User: The target is a Clostridium protein annotated as a putative transcriptional regulator, possibly just one domain of it. Where does this 68-residue minibinder sit on it?

Target sequence: MDNKLSKIPTETFGEYIKRIRELRGYSQRKLSTLSDLSNTTICRIEKGSENGIENPDAETVVKLAEGLKLEKKALLIAAGYLDNENVEETTDLKECIRIALQKLGWINSYNDINEETITYVEFLLKKYGNKYKQIP

Starting binder: HLTRAERRERIERRFAFELFAKKADYDETKRDMRRQGASRRELRRLKRDYYESLVAVFIQLFKDLKRV

The two are predicted to dock like this:
């Protein structure tokens, strides 16, 4: 249930927050009200390393999750406070394949799922996976 | 004088090896950075850069397969 709402592997946290805010149709001021955070804090979080806040504290992340209507655990994972590597790694690989197809222009949007190409890549990894599995 | 099937298999094997190598490099670097006390931000950046490199590998795979 979290395909559009999940963090894309290659985006920063600030880019992720901005993308979800825009998906909800919220201005930064609207999100400020909904999250009980200052508009300046929202702006700085979205800027991240560009003179902003790269590592908001856990309380701020929880407030953002409430304002954006995201699961608190999911946003804490995205911010690096919780570990969910097994599930995240599998999903992230599939998203990397999608991003590659989109950059090639072979699909036009995230909604253009090329399941045959994803299945093919998974088949290749299984076929040659004995070399993979030999590395801890 | 490779057949099309043989050229495809070579591309696929190189791709799998390259993914394996990138995974091994990422795991080793992450382990070393944790031992050195790397911050949460630094580890997240390492992971993002790793995924960006995977995207590049997939792009090259798909391009090469299209030309075989």
């Amino acid at each position: 249930m979290d395909n559009k709402l999940s963090k894309i592997p290659t985006e920063t946290f600030g880019e992720y927050i901005k993308r979800i805010r825009e998906l909800r149709g919220y201005s930064q001021r609207k999100l400020s009200t909904l999250s009980d955070l200052s508009n300046t804090t929202i702006c700085r979080i979205e800027k991240g390393s560009e003179n902003g806040i790269e590592n908001p504290d856990a309380e701020t992340v929880v407030k953002l999750a409430e304002g954006l209507k995201l699961e608190k655990k999911a946003l804490l994972i995205a911010a690096g406070y919780l570990d969910n590597e097994n599930v995240e790694e599998t999903t992230d690989l599939k998203e990397c394949i999608r991003i590659a197809l989109q950059k090639l222009g072979w699909i036009n949007s995230y909604n253009d799922i090329n399941e045959e190409t994803i299945t093919y890549v998974e088949f290749l990894l299984k076929k040659y996976g004995n070399k993979y599995k030999q590395i801890p | 004088h490779l057949t099309r099937a043989e050229r495809r298999e070579r591309i696929e094997r190189r791709f799998a090896f390259e993914l394996f190598a990138k995974k091994a490099d990422y795991d080793e670097t992450k382990r070393d950075m944790r031992r050195q006390g790397a911050s949460r931000r630094e580890l997240r950046r390492l992971k993002r850069d790793y995924y960006e490199s995977l995207v590049a590998v997939f792009i090259q795979l798909f391009k090469d397969l299209k030309r075989v």

Reply: The binder's two helices lie against a largely hydrophobic helical surface that includes target Cys96, Ile97, Leu104, Trp106, Leu124 and Tyr128, bordered by more polar loops. Structures and binding verdicts here are all computed, not measured. Each trial mutates the best binder so far, called the template.

User: Evaluate the effect of p.Phe62Arg and p.Leu65Met on affinity.

Reply: Predicted affinity decreases sharply, so the starting design stays. On binder helix 2, Phe62 nestles among target Ile97, Leu101, Leu104 and Trp106, while Leu65 meets target Tyr120. The variant cannot be placed reliably. Burying arginine's charge is a likely cause, though neither mutation is tested alone.

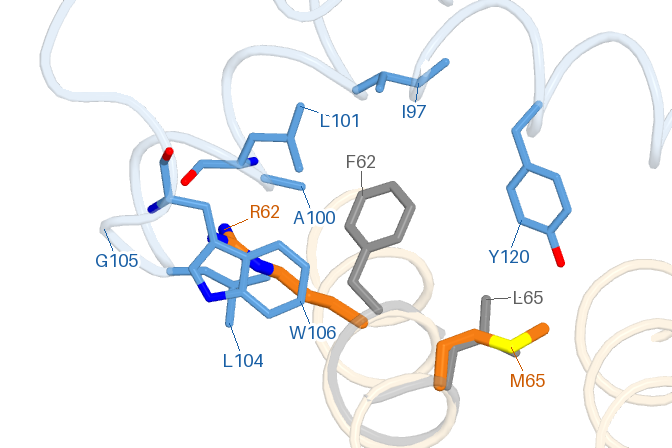
The p.Phe62Arg and p.Leu65Met variant is laid onto the earlier pose near target Ile97, Trp106 and Tyr120, with old side chains gray, new ones orange and target residues blue. Here and below, any dashes link polar atoms that lie close in one sampled model; the text follows the consensus of the predictions, so the two can differ.

User: Would a p.Tyr51Phe and p.Glu52Ser variant outcompete the template?

Reply: Plausibly not; they are predicted to be evenly matched, and the template stays. Without its hydroxyl, binder residue 51 loses a hydrogen bond to target Asp92 but finds Glu95 and Ile99, which may compensate. The shorter binder Ser52 lets go of target Thr10.

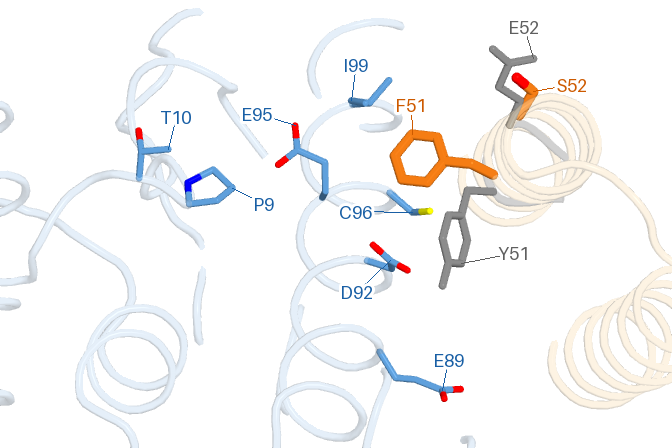
Mutations p.Tyr51Phe and p.Glu52Ser appear with target Thr10, Asp92 and Ile99.

User: Is binding enhanced by p.Arg8Lys with p.Glu9Leu?

Reply: No, predicted binding is essentially unaltered, and neither is kept. On binder helix 1, Lys8 lacks arginine's hydrogen bond to target Tyr120, and Leu9, like the glutamate, only grazes target Tyr128. Both positions seem peripheral.

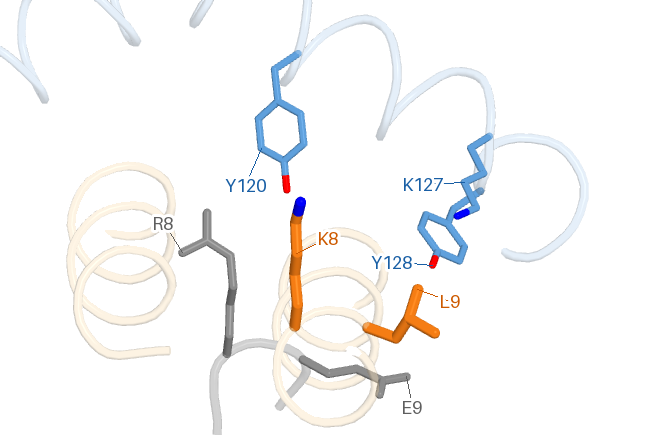
Target Tyr120, Lys127 and Tyr128 accompany p.Arg8Lys and p.Glu9Leu.

User: What do p.Phe20Leu and p.Phe58Met do to affinity?

Reply: They lower predicted affinity and are dropped. Binder Leu20, on helix 1, keeps target Tyr132 but loses Lys131. Binder Met58, on helix 2, keeps target Leu93, Cys96 and Ile97 but loses Val121. One or both rings probably fill space that the replacements cannot.

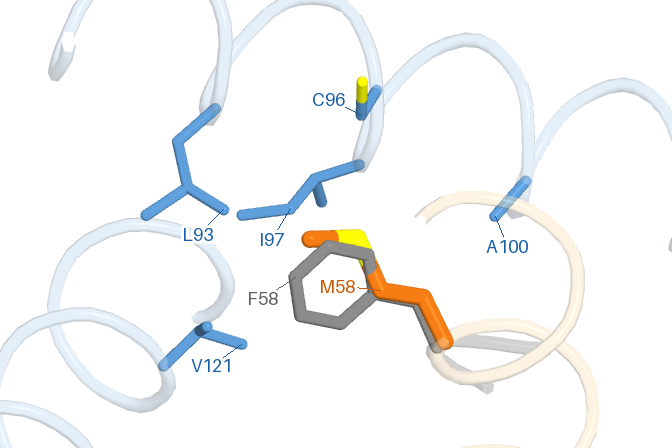
Mutation p.Phe58Met appears with target Leu93, Ile97 and Val121.

User: If p.Phe15Val and p.Arg44Leu were the only differences, would binding remain the same?

Reply: Yes, it is expected to stay about the same, so the template stands. Binder Val15 no longer reaches target Val121 and Leu124. Binder Leu44 gives up hydrogen bonds to target Glu54, Asn55 and Ala79, resting against Ala79 and Gly80. Those bonds appear dispensable.

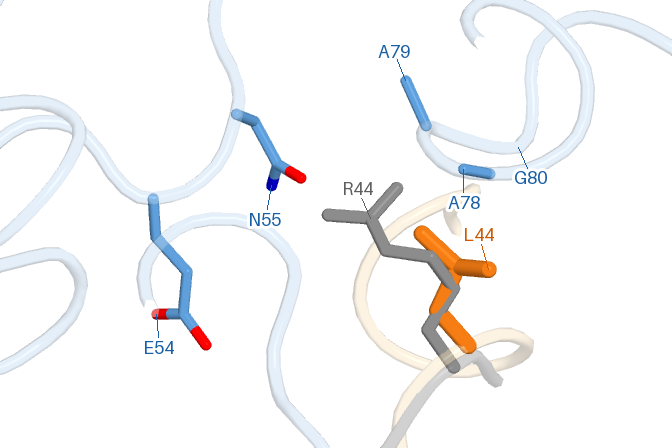
Mutation p.Arg44Leu is shown with target Asn55, Ala79 and Gly80.

User: Evaluate p.Arg41Lys together with p.Tyr51His.

Reply: There is no discernible effect on computed affinity, and neither is kept. Binder Lys41 adds a salt bridge to target Glu54. Binder His51 loses the hydrogen bond to target Asp92, but its ring still covers Pro9, Asp92 and Cys96, which may suffice.

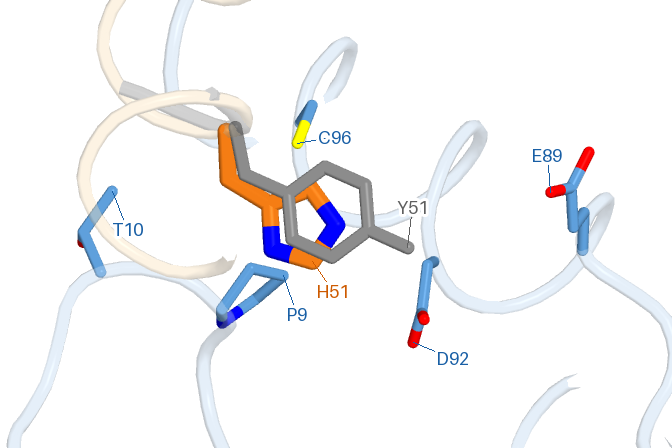
Target Pro9, Asp92 and Cys96 accompany p.Tyr51His.

User: Would p.Val55Phe with p.Leu61Asp outcompete the template?

Reply: No, it is predicted to lose by far and is discarded. Binder Val55 fits among target Cys96, Ile99, Ala100 and Lys103, and binder Leu61 brushes target Leu124. No dependable arrangement emerges for the variant. The ring may be too bulky, or the aspartate poorly suited to nonpolar surroundings.

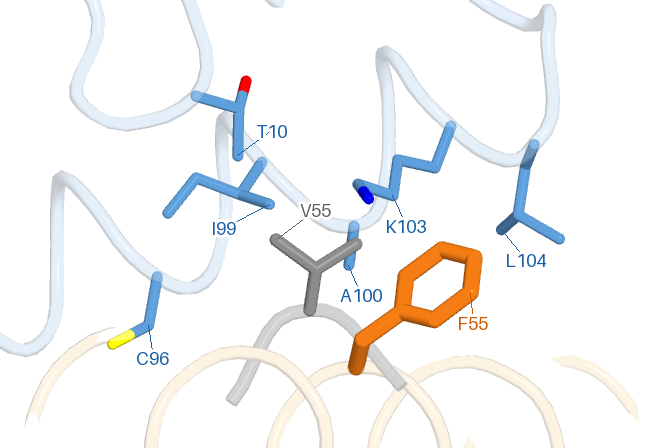
Mutation p.Val55Phe appears with target Cys96, Ile99, Ala100 and Lys103.

User: Is binding enhanced by p.Ala16Val and p.Arg40Pro?

Reply: Yes, modelled binding is enhanced, and this variant becomes the template. Where binder Ala16 meets only target Tyr128, valine also reaches Leu124, Leu125 and Tyr132. Binder Pro40 sheds arginine's hydrogen bonds but stays against target Gly80 and Tyr81. Fuller hydrophobic packing may help, as may a rigid proline near the start of helix 2.

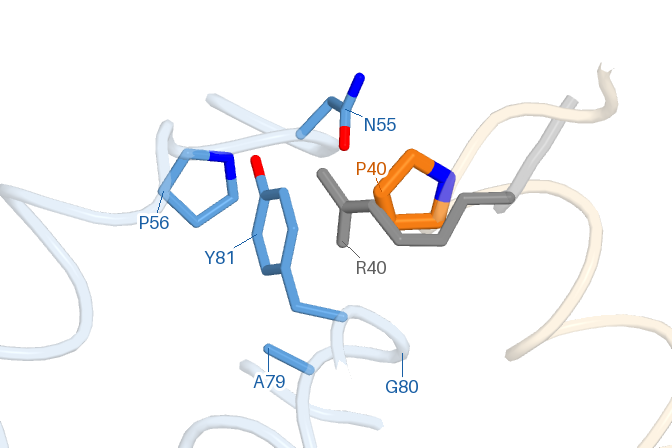
Mutation p.Arg40Pro is shown with target Ala79, Gly80 and Tyr81.

User: What do p.Glu12Gln, p.Phe20His, p.Lys47Pro and p.Tyr51Phe do to affinity?

Reply: They greatly lower predicted affinity, and all are dropped. In the template, binder Glu12, Lys47 and Tyr51 make polar links to target Tyr120, Glu88 and Asp92 respectively, while binder Phe20 lies against target Tyr132. The variant's placement is too uncertain to compare. Proline within helix 2 is a suspect, since it interrupts backbone hydrogen bonding.

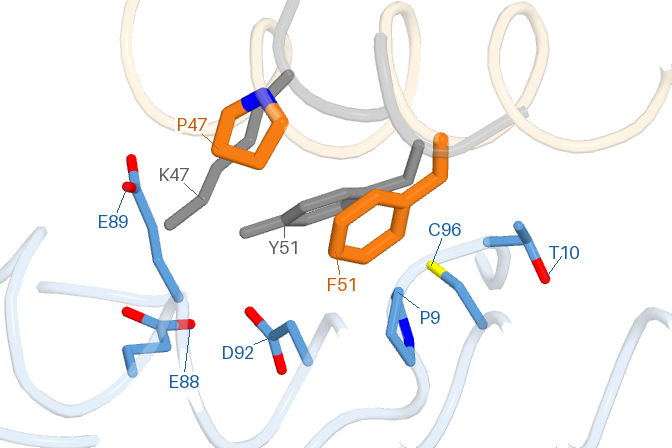
Mutations p.Tyr51Phe and p.Lys47Pro are laid onto the earlier pose near target Glu88, Asp92 and Cys96.

User: With only p.Phe17Ala and p.Ile59Met changed, would binding remain the same?

Reply: Yes, predicted binding is about the same, and the template stays. Binder residue 17 still touches target Tyr132 without its ring, and binder Met59 covers target Ala100, Lys103 and Leu104 as the similarly nonpolar isoleucine does.

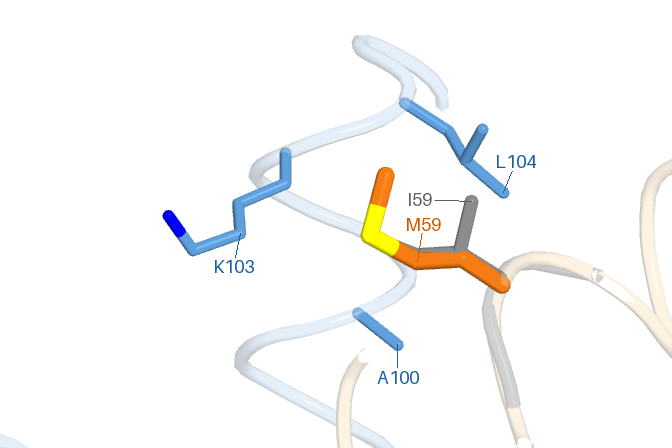
Target Ala100, Lys103 and Leu104 accompany p.Ile59Met.

User: Evaluate the combination of p.Leu19Phe, p.Phe20Tyr, p.Lys23Arg and p.Arg44Ala.

Reply: Predicted affinity increases, and all four enter the template. Binder Phe19 keeps target Leu125 and adds Leu93, spanning more hydrophobic surface. Binder Tyr20 retains target Gly129, Tyr132 and Lys133, and binder Arg23 preserves the salt bridge to target Glu89. Binder Ala44 gives up arginine's contacts. The added packing could explain the gain, but no mutation is isolated.

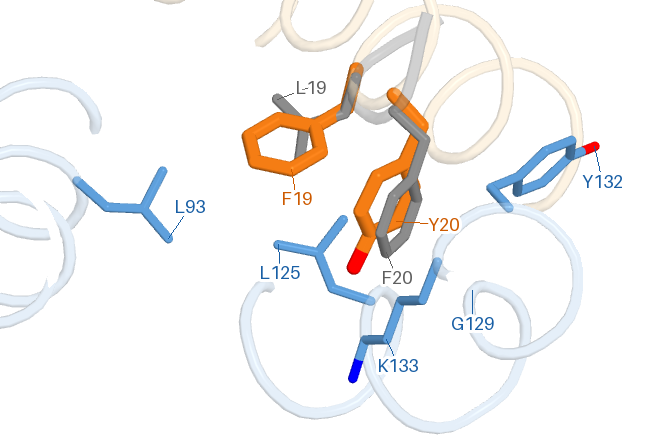
Mutations p.Phe20Tyr and p.Leu19Phe appear with target Leu93, Leu125 and Tyr132.

User: Would p.Phe17Ala and p.Ile59Met, made on this template, outcompete it?

Reply: Plausibly not; the predictions are again about even, and neither is kept. Contacts with target Tyr132, Ala100, Lys103 and Leu104 persist, suggesting once more that the binder's Phe17 ring adds little.

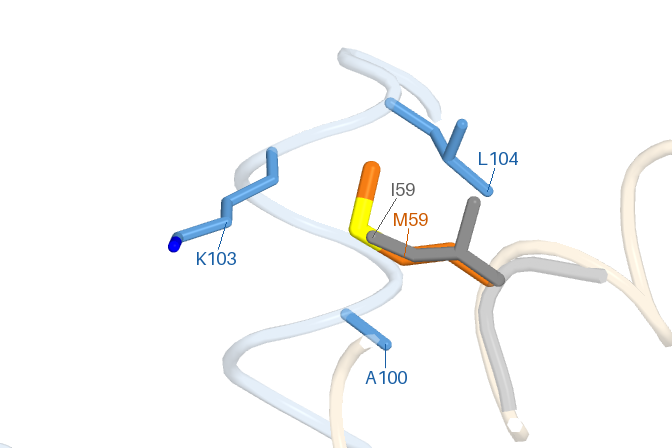
Mutation p.Ile59Met is shown with target Ala100, Lys103 and Leu104.

User: Is binding enhanced when p.Ile59Met is paired with p.Glu9Tyr?

Reply: No, computed binding is essentially unaltered, so the template stands. Binder Met59 keeps the same neighbours. Binder Tyr9 settles against target Tyr128, which glutamate only skims, but binder Glu12 loses its contact with that ring, perhaps an even trade.

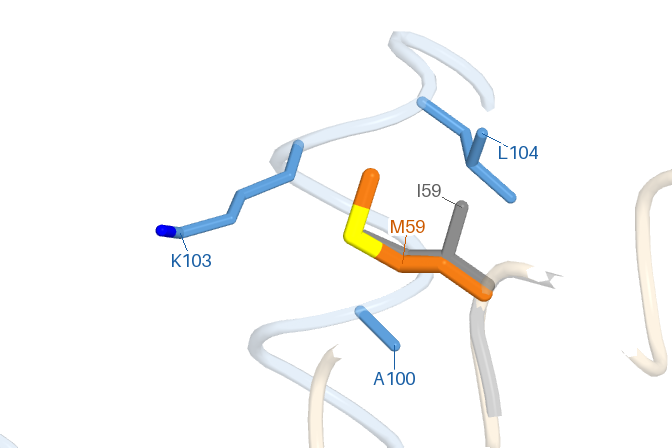
Target Ala100, Lys103 and Leu104 are drawn around p.Ile59Met.

User: What do p.Arg41Gly and p.Lys47Arg do to affinity?

Reply: They raise predicted affinity, and both are carried forward. Binder residue 41 exchanges a salt bridge with target Glu54 for a backbone hydrogen bond to target Asn55. Binder residue 47 leaves target Glu88 and hydrogen bonds to target Asn84 and the backbone of Ile77 and Leu82. Binder Tyr51 also bonds to that asparagine. Arginine's branched, donor-rich tip may suit this polar region.

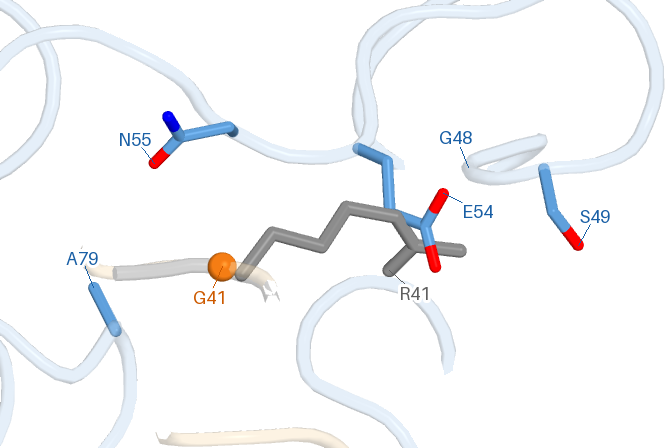
Mutation p.Arg41Gly appears with target Glu54 and Asn55.

User: If p.Tyr20Lys and p.Phe62Leu were the only differences, would binding remain the same?

Reply: No, it is expected to decrease, and both are dropped. Binder Leu62 merely skims target Leu104 and Trp106, leaving the pocket that phenylalanine fills. Binder Lys20 gains a salt bridge to target Glu89 but loses Leu125, Tyr132 and Lys133. Lost aromatic packing probably outweighs the new charge pair.

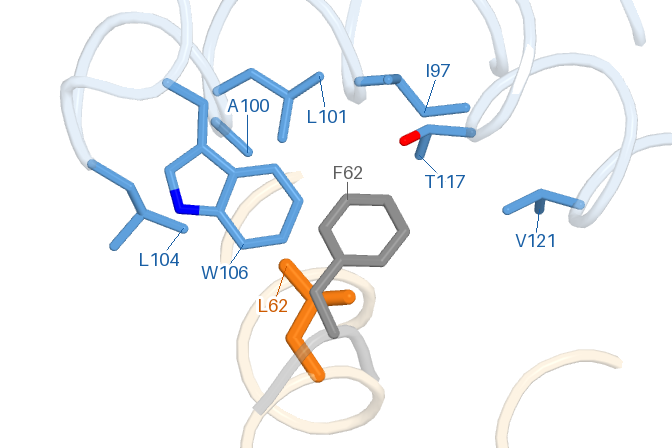
Target Ile97, Leu101, Leu104 and Trp106 accompany p.Phe62Leu.

User: Evaluate the effect of p.Pro40Asn and p.Lys66Tyr.

Reply: Predicted affinity decreases steeply, so the template stays. Binder Asn40 still meets target Gly80 and Tyr81, and binder Tyr66 still meets target Trp106. The bond from binder Tyr51 to target Asn84 disappears, but the contacts do not explain so large a fall.

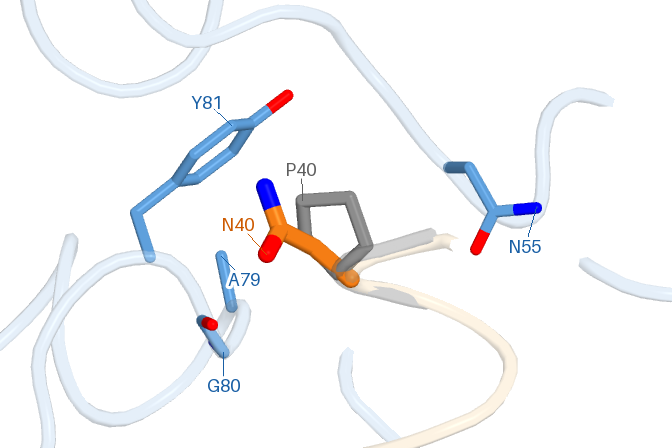
Mutation p.Pro40Asn is shown with target Gly80 and Tyr81.

User: Would p.Leu54Val with p.Ile59Phe outcompete the template?

Reply: Yes, the prediction suggests it would, and it becomes the template. Binder Leu54 hardly reaches target Leu93, whereas valine sits against target Cys96. Binder Phe59 leaves target Ala100 but stays on Lys103 and Leu104, whose aliphatic portions may suit a flat ring. Some neighbouring contacts vanish, so the source of the gain is unclear.

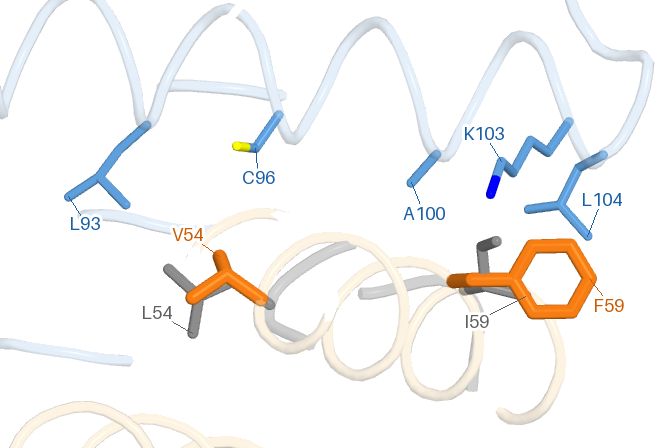
Mutations p.Ile59Phe and p.Leu54Val appear with target Cys96, Lys103 and Leu104.

User: Is binding enhanced by p.Phe58Tyr and p.Lys66Ala?

Reply: No, modelled binding is essentially unaltered, and neither is kept. Binder Tyr58 preserves the ring's contacts with target Cys96, Ile97 and Val121. Binder Ala66 still touches target Trp106, suggesting that lysine's length and charge matter little there.

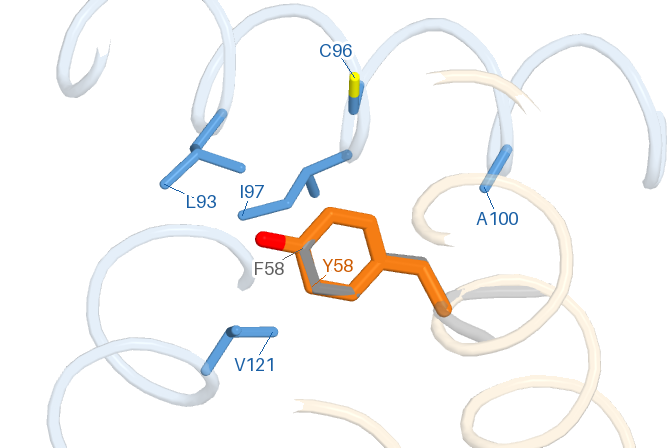
Target Cys96, Ile97 and Val121 accompany p.Phe58Tyr.

User: What do p.Arg23Tyr and p.Glu52Tyr do to affinity?

Reply: They lower predicted affinity by a wide margin and are dropped. Binder Tyr23 forfeits the salt bridge to target Glu89 and scarcely reaches Val87. Binder Tyr52 gains a hydrogen bond to the backbone of target Thr10, but binder Arg47 and Tyr51 lose their bonds to target Leu82 and Asn84 respectively. These polar losses may together explain the result.

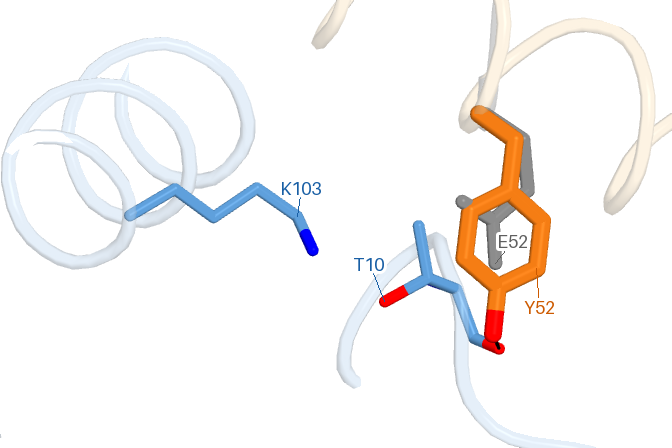
Mutation p.Glu52Tyr is shown with target Thr10 and Lys103.

User: Which design is best overall?

Reply: The current template, predicted to bind far better than the start. It carries p.Ala16Val, p.Leu19Phe, p.Phe20Tyr, p.Lys23Arg, p.Arg40Pro, p.Arg41Gly, p.Arg44Ala, p.Lys47Arg, p.Leu54Val and p.Ile59Phe.

Final binder: HLTRAERRERIERRFVFEFYAKRADYDETKRDMRRQGASPGELARLRRDYYESVVAVFFQLFKDLKRV

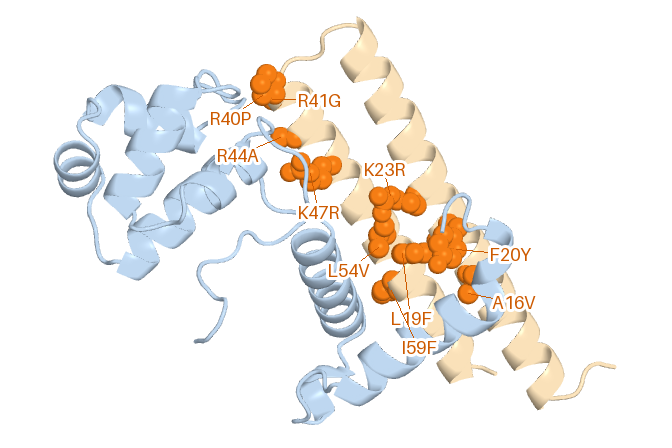
The final complex shows the target in pale blue and the binder in pale orange, with side chains that differ from the start as orange spheres.

User: What does this target want from a binder?

Reply: The predictions favor a closely fitted hydrophobic face, though every trial combines mutations, so individual preferences are inferred. On binder helix 2, that means aromatic rings at 58, 59 and 62 and compact valines at 54 and 55, facing the target from Cys96 to Trp106. On binder helix 1, valine at 16 and rings at 19 and 20 cover the area around target Leu125 and Tyr132.

Around this core, they favor a positive side chain at binder 23 for target Glu89, arginine at binder 47 for exposed target backbone, and tyrosine at binder 51 for target Asn84 and Asp92. Small residues serve at binder 40, 41 and 44, while 8, 9 and 17 tolerate change.

They disfavor variants that put charge at binder 61 or 62, bulk at 55 or proline within helix 2, and those that remove the rings at 20, 58 or 62. The pairs p.Pro40Asn with p.Lys66Tyr and p.Arg23Tyr with p.Glu52Tyr are also predicted to be costly.